Editing a minibinder against a RelE/ParE family toxin

The binder covered a mostly helical face of a bacterial RelE/ParE family toxin, from a type II toxin-antitoxin system. On this face, hydrophobic side chains lay among lysines and arginines, with loops at the edges. The starting binder had 63 residues, forming two helices joined by an aspartate-rich loop. All structures and outcomes here were computed by a structure prediction model, and none was measured in an assay.

Target: MPIEIVAKGPVRTIAFAECRSGKPAKDFLEGLDPAQERKLRALFKITANHGESGNEQKFKKERGKIWAFKRDQMRVACFRQGNTFFLTHGFLKKEDRWPTAELDRADRIMQEHLASQH

Starting binder: MLSIEEKKILLKAFYEWFMYYLDNDDDDDDDADSIEARIFDAMLEIWVALYDEYYEELKAANQ

Modelled complex:
């Protein structure tokens, strides 16, 4: 039951949510080119130390309990439990609004993660 | 030695710079090994260490 930490700071912890297929947000980050992965990991470290941005261009509640980190066309969905944001998955956004399938995917990963914790 | 208030100001200034840097996406020369990337990463490490020190001082002051 090890939770994999992405960044830990005095304000927040950023971690990967785990579902039946593994850690889709981790797979997303590792699939990016190194410069883009570096910038997203820096954003997570900044968030862990400072807290989430109040700027909806950078961090926004998308639906229900699902929030997203935003950078360029990249979106990394998450949910909050306590002081931890659990990253569900990432994708490249091609339109102004989220595809419903990505919101549904984030919800599914969240529910699977929560079920695995008791 | 910086005071708790001076650290707070410096931490906020670094935060604003980091967020500006991440928004200023120059894809033409953007690689992880560039001098700009290395300086940013080094400053971020310094900021993280300063934030840890600041937070420990806040906890001590609130005892």
């Amino acid at each position: 039951m090890p939770i994999e930490i992405v960044a830990k700071g005095p304000v927040r912890t950023i971690a990967f949510a785990e579902c039946r297929s593994g850690k889709p947000a981790k797979d997303f980050l590792e699939g990016l080119d190194p410069a883009q992965e570096r910038k997203l990991r820096a954003l997570f470290k900044i968030t862990a130390n400072h807290g989430e941005s109040g700027n909806e261009q950078k961090f926004k509640k998308e639906r229900g309990k699902i929030w997203a980190f935003k950078r360029d066309q990249m979106r990394v969905a998450c949910f909050r439990q306590g002081n931890t944001f659990f990253l569900t998955h990432g994708f490249l956004k091609k339109e102004d609004r989220w595809p419903t399938a990505e919101l549904d995917r984030a919800d599914r990963i969240m529910q699977e993660h929560l079920a695995s914790q008791h | 030695m910086l005071s708790i208030e001076e650290k707070k100001i410096l931490l906020k200034a670094f935060y604003e710079w980091f967020m500006y840097y991440l928004d200023n996406d120059d894809d033409d020369d953007d690689d992880a090994d560039s001098i700009e990337a290395r300086i940013f990463d080094a400053m971020l490490e310094i900021w993280v260490a300063l934030y840890d020190e600041y937070y420990e001082e806040l906890k001590a002051a609130n005892q």

At the start, the binder's first helix laid Y15, F18, M19 and L22 across the target's K39, L43, I46, H50 and K58. Its second helix ran from the target's R38 to P10, and its loop offered aspartates to the target's K39 and R71. Every edit below was to the binder.

Step 1. Y55→W ranked better than the start and became the running best. Both rings, near the end of the second helix, packed against the target's loop residue P10. The broader indole may have covered the proline more fully, although it gained no new partner at this stage.

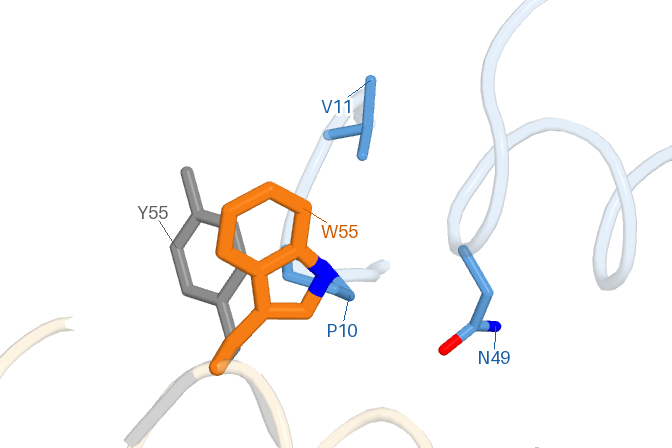
Y55→W beside the target's P10, V11 and N49, with the old side chain gray, the new one orange and target residues blue. These views use one predicted model apiece and draw its polar contacts as dashes; the description keeps to bonds found in a majority of the models.

Step 2. With K12→E/A32→P, computed binding went up, and both edits were kept. In the first helix, K12 had made no lasting contact, whereas E12 hydrogen-bonded to the target's H50. In the loop, A32 had rested on the target's P34 and A35, while P32 only grazed R38. Binder D23 stopped packing on target K58, and binder Y51 lost a hydrogen bond to H50. An acid plausibly suited this basic face, and proline may have stiffened the loop, but their effects were not separated.

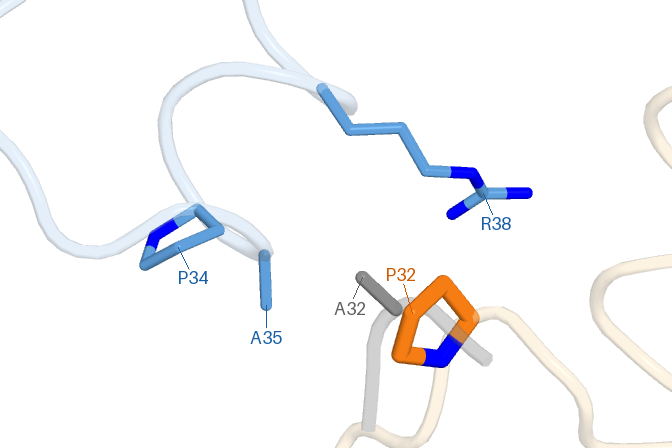
A32→P near the target's P34, A35 and R38.

Step 3. F18→L/V48→I/Y51→A left the ranking about level and was not kept. In the first helix, L18 barely reached the target's I46, where the phenylalanine had packed, but binder M19 picked up that contact. In the second, I48 added target K45 to the valine's contact with N49, while A51 lost H50 and only brushed N49. Binder D30 lost its salt bridge to target K39, and binder L44 left K45. Gains and losses may have cancelled.

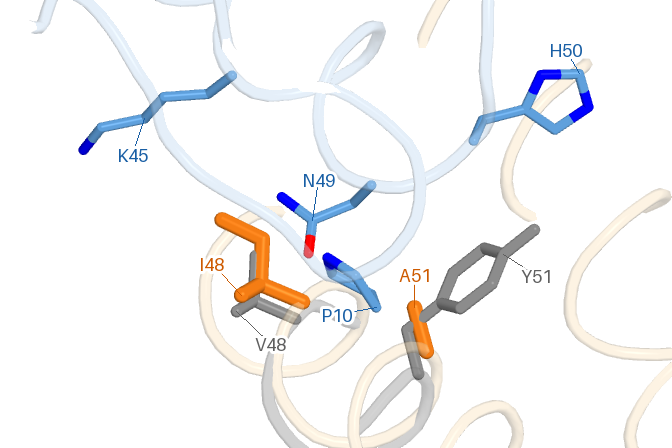
V48→I/Y51→A with the target's P10, K45, N49 and H50.

Step 4. D33→G/W47→F/Y51→A ranked better and became the running best. The binder's loop position 33 made no steady contact before or after. F47 kept the tryptophan's packing on the target's I46 and N49, and A51 stayed on N49, but both positions gave up H50. Binder D25 no longer sat near the like-charged target D72, and binder A37 lost a backbone hydrogen bond to target R38. Less crowding or less repulsion could have helped, but no single edit could be credited.

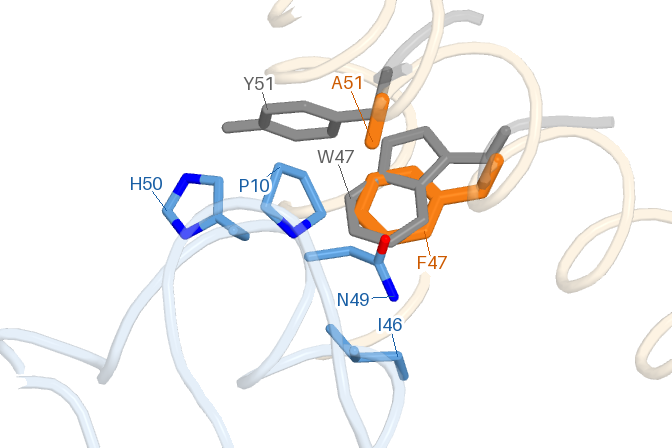
W47→F/Y51→A facing the target's P10, I46, N49 and H50.

Step 5. V48→I/W55→Y made no real difference to computed binding, so the running best stood. Y55 covered the target's P10 and V11, as the tryptophan by now did. I48 kept target N49 but lost K45, which also lost its contacts with binder L44 and E45. That loosening around K45 appeared to be tolerated.

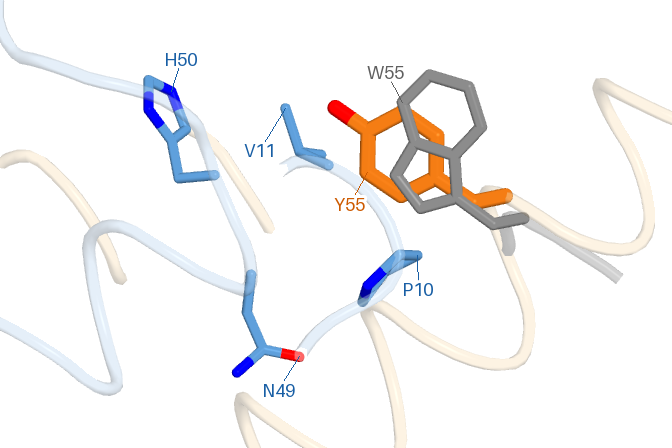
W55→Y near the target's P10, V11, N49 and H50.

Step 6. W55→Y alone ranked about the same, and W55 stayed. Either ring packed on the target's P10 and V11. The advantage of tryptophan in step 1 thus did not reappear in this background, where either aromatic seemed sufficient.

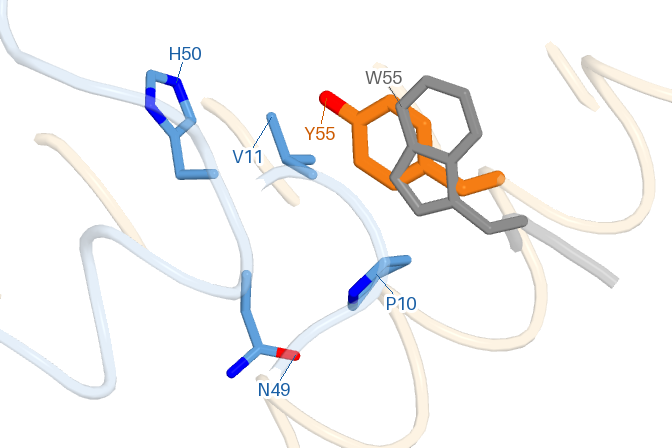
W55→Y as a single edit, with the target's P10, V11, N49 and H50.

Step 7. Computed binding fell sharply with M19→L/D30→Y/L44→F, and the set was dropped. M19 had packed on the target's L43 and K58, which the shorter leucine hardly reached. Y30 leaned on target R38, whereas the aspartate had lain on A35 near the like-charged target D33. F44 kept target K45 and I46 but lost A42. Binder L22 gained A42 and D25 gained a backbone hydrogen bond with target K39, but F40 left A42, and the salt bridges from D41 and E45 broke. A bulky ring at 44 may have displaced the second helix, though the other edits could share the blame.

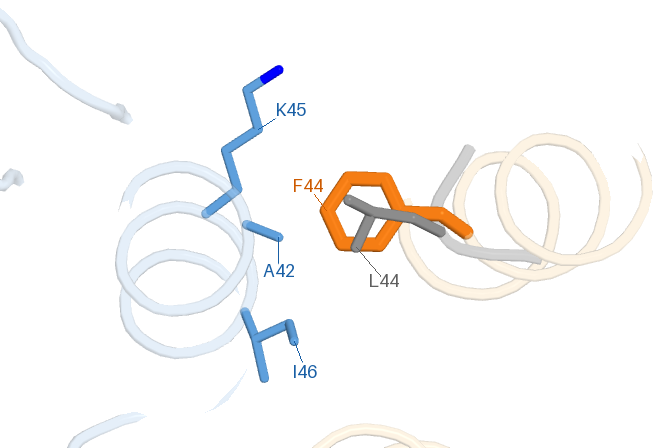
L44→F against the target's A42, K45 and I46.

Step 8. A37→E/L44→F/W55→E ranked far worse and was discarded. Previously, A37 had grazed the target's R38, L44 had sat on A42, K45 and I46, and W55 had covered P10 and V11. The variant could not be placed on the target with confidence, so its contacts were unknown. Crowding at 44 and a charge facing the nonpolar proline and valine were both plausible causes.

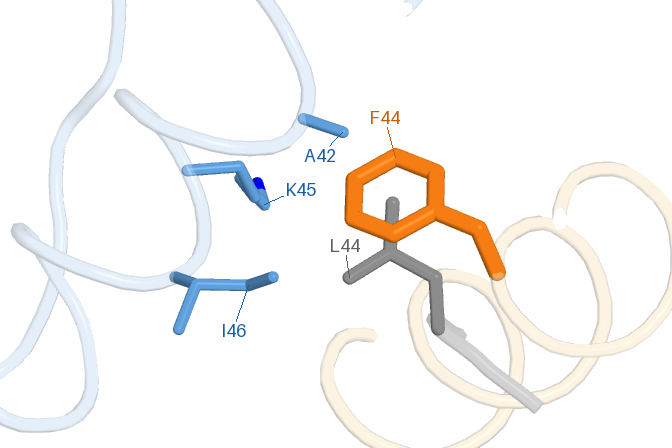
L44→F with the target's A42, K45 and I46.

Step 9. E12→S/Y15→E/F47→Y sent computed binding far down and was not carried forward. Again no reliable binding arrangement emerged. The edits removed the glutamate that had bonded to the target's H50, put a charge where Y15 had packed on target I46 and H50, and added a hydroxyl to the ring that had lain on I46 and N49. Together they probably made a packed patch too polar.

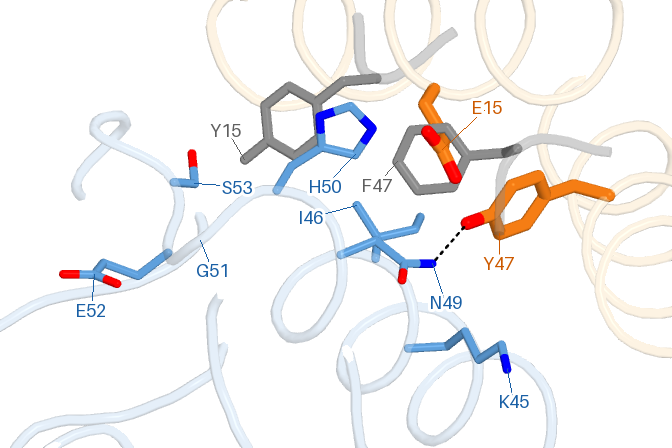
Y15→E/F47→Y by the target's I46, N49, H50 and neighboring residues.

Step 10. After I35→A the ranking was essentially unchanged, and the edit was not kept. Neither side chain, early in the second helix, made steady contact with the target. Binder E45 lost its salt bridge to target K45, at no evident cost.

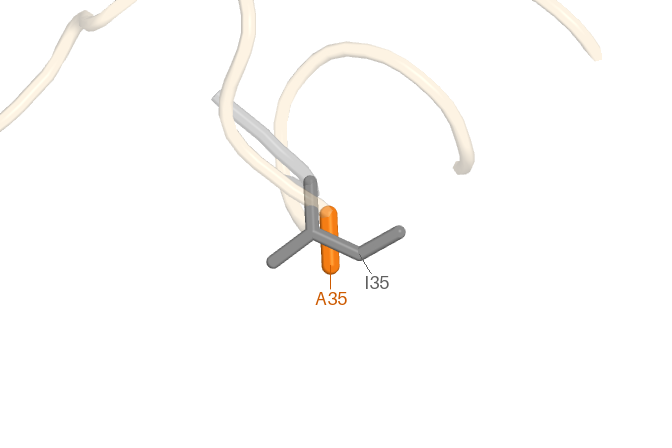
I35→A, with no target residue close enough to be drawn.

Step 11. F40→K/V48→Y/D52→S, all in the second helix, ranked far worse and was set aside. F40 had packed on the target's A42, but K40 found no stable partner. Y48 added target I46 to the valine's K45 and N49. S52 still skimmed target P10 but no longer N49. Binder D25 gained a backbone hydrogen bond with target K39, while L22 left K39, L44 left K45, and D41 lost its bridge to R38. Trading a hydrophobic ring for a positive charge near basic residues was a likely cost, as was extra bulk at 48.

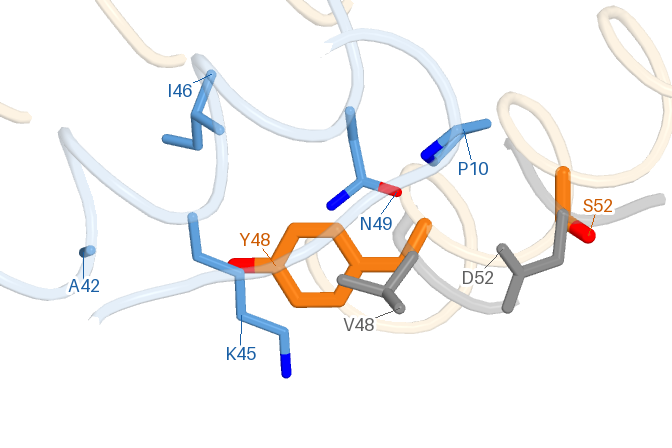
V48→Y/D52→S near the target's P10, A42, K45, I46 and N49.

Step 12. Computed binding held steady with D41→N/E45→A, leaving the running best in place. The edits removed the second helix's salt bridges to the target's R38 and K45, and neither replacement made steady contact. Binder D30 gained a backbone hydrogen bond with R38. These bridges may have been worth little because water competes well for exposed charges.

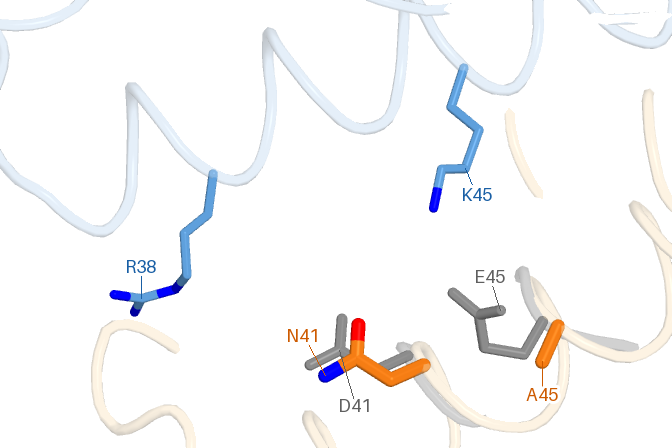
D41→N/E45→A opposite the target's R38 and K45.

Step 13. E45→Q ranked level with the running best and was not adopted. The neutral amide gave up the salt bridge to the target's K45 and made no lasting contact of its own. This single edit supported the view that the bridge was dispensable.

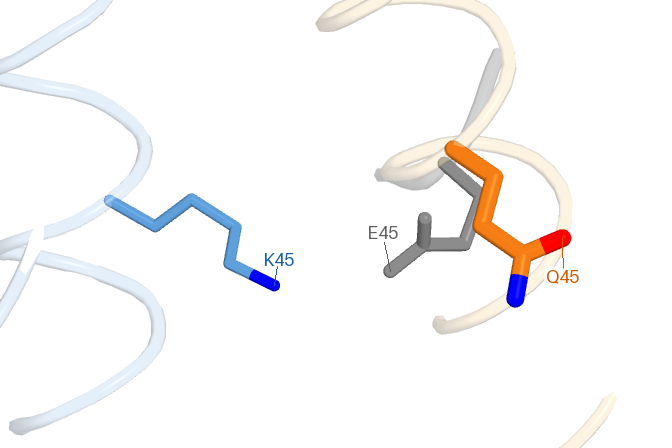
E45→Q opposite the target's K45.

Step 14. Y15→L/D28→S ranked far worse, and both edits were dropped. Y15 had spanned the target's I46 and H50, while leucine kept only H50. Loop position 28 had no steady contact in either form, though binder D25 moved near the like-charged target D72. The lost ring was the likelier cause, with a loop effect not excluded.

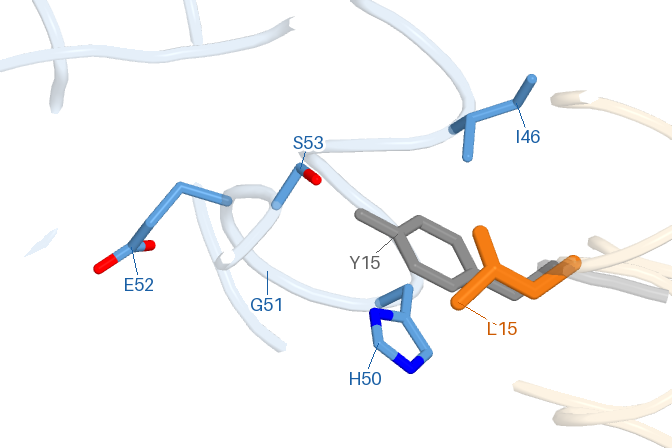
Y15→L near the target's I46, H50, G51, E52 and S53.

Step 15. Under Y15→F/D41→Q/F47→Y, computed binding dropped steeply, and the running best stood. F15 retained the target's I46 and H50 and added S53, Y47 retained I46 and N49, and binder M19 gained target I46. Q41 lost the bridge to target R38, binder E45 lost its bridge to K45, and V48 left N49. These contacts explained the fall poorly, since step 12 had shed both bridges harmlessly. Removing a hydroxyl at 15 or adding one at 47 may have mattered.

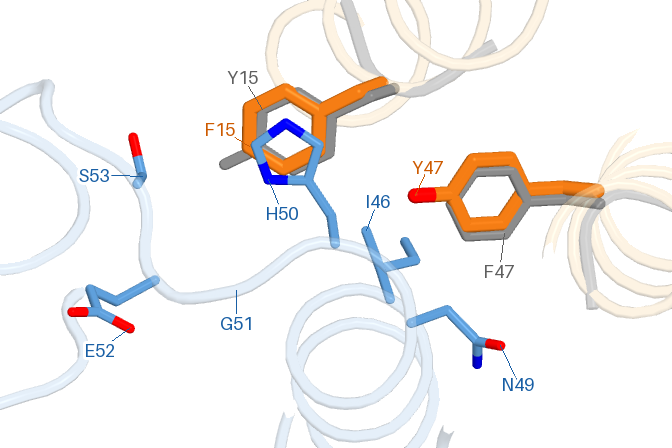
Y15→F/F47→Y with the target's I46, N49, H50 and S53.

Step 16. D23→N/L44→M ranked worse and was not kept. At the end of the first helix, D23 had lightly touched the target's K58, and N23 brushed K58, K70 and R71. M44 packed on target A42, K45 and I46, just as leucine had. The contacts showed no clear loss, so a missing negative charge near basic residues or a poorer fit of the flexible methionine remained conjectures.

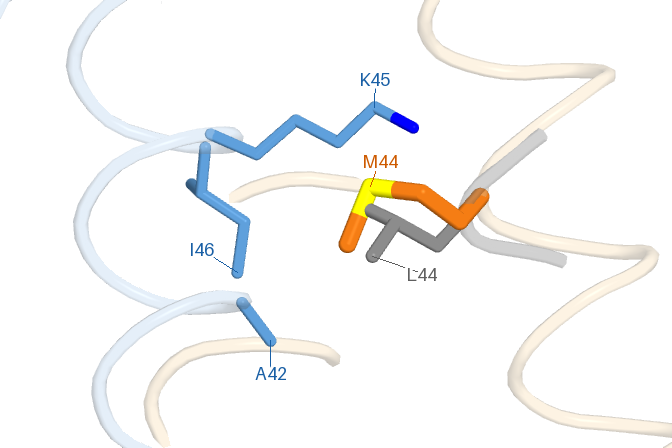
L44→M against the target's A42, K45 and I46.

Step 17. With F14→M/F18→L/I46→A, computed binding went up, and the set was kept. Binder positions 14 and 46 made no steady target contact before or after. L18 packed on the target's I46 as the phenylalanine had, and binder M19 now reached it too. The helices may have settled differently, but that M19 contact had also appeared in steps 3 and 15 without a gain, so the cause stayed uncertain.

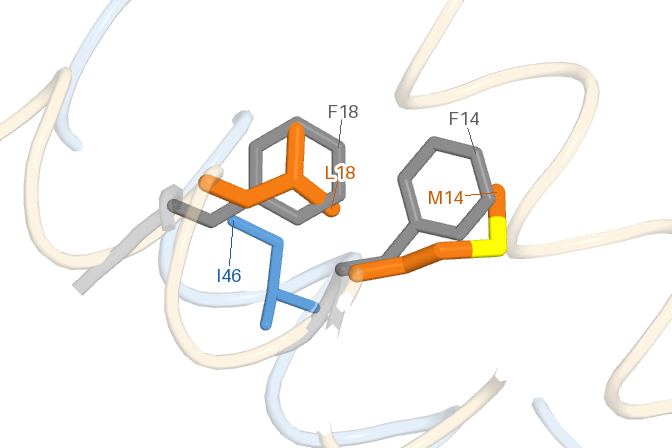
F18→L/F14→M near the target's I46.

The design from step 17 was the best overall, ranking far better than the start with a confidently predicted interface. It carried K12→E/F14→M/F18→L/A32→P/D33→G/I46→A/W47→F/Y51→A/Y55→W.

Final binder: MLSIEEKKILLEAMYEWLMYYLDNDDDDDDDPGSIEARIFDAMLEAFVALADEYWEELKAANQ

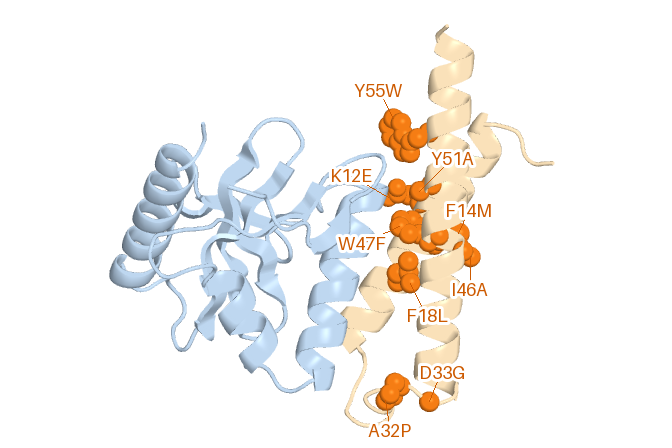
The final complex, with the target pale blue, the binder pale orange and side chains that differ from the start as orange spheres.

On this target, the predictions favored hydrophobic cover over L43 and I46 and the adjoining A42, K45 and N49. The binder supplied it with Y15, L18, M19 and L22 on one helix and F40, L44, F47 and V48 on the other. Binder position 15 did best as tyrosine and 44 as leucine, since every variant replacing either ranked worse, though always alongside other edits. Alanine sufficed at 51, and either tryptophan or tyrosine at 55 covered the target's P10 and V11.

Around that patch, the favored design placed E12 by the target's H50 and aspartates at 23, 25 and 30 by its K58, R71 and K39. Salt bridges from binder positions 41 and 45 appeared optional. The predictions argued against sets of edits that put charges at binder positions 15, 40 or 55, large rings at 44 or 48, or tyrosine at 47.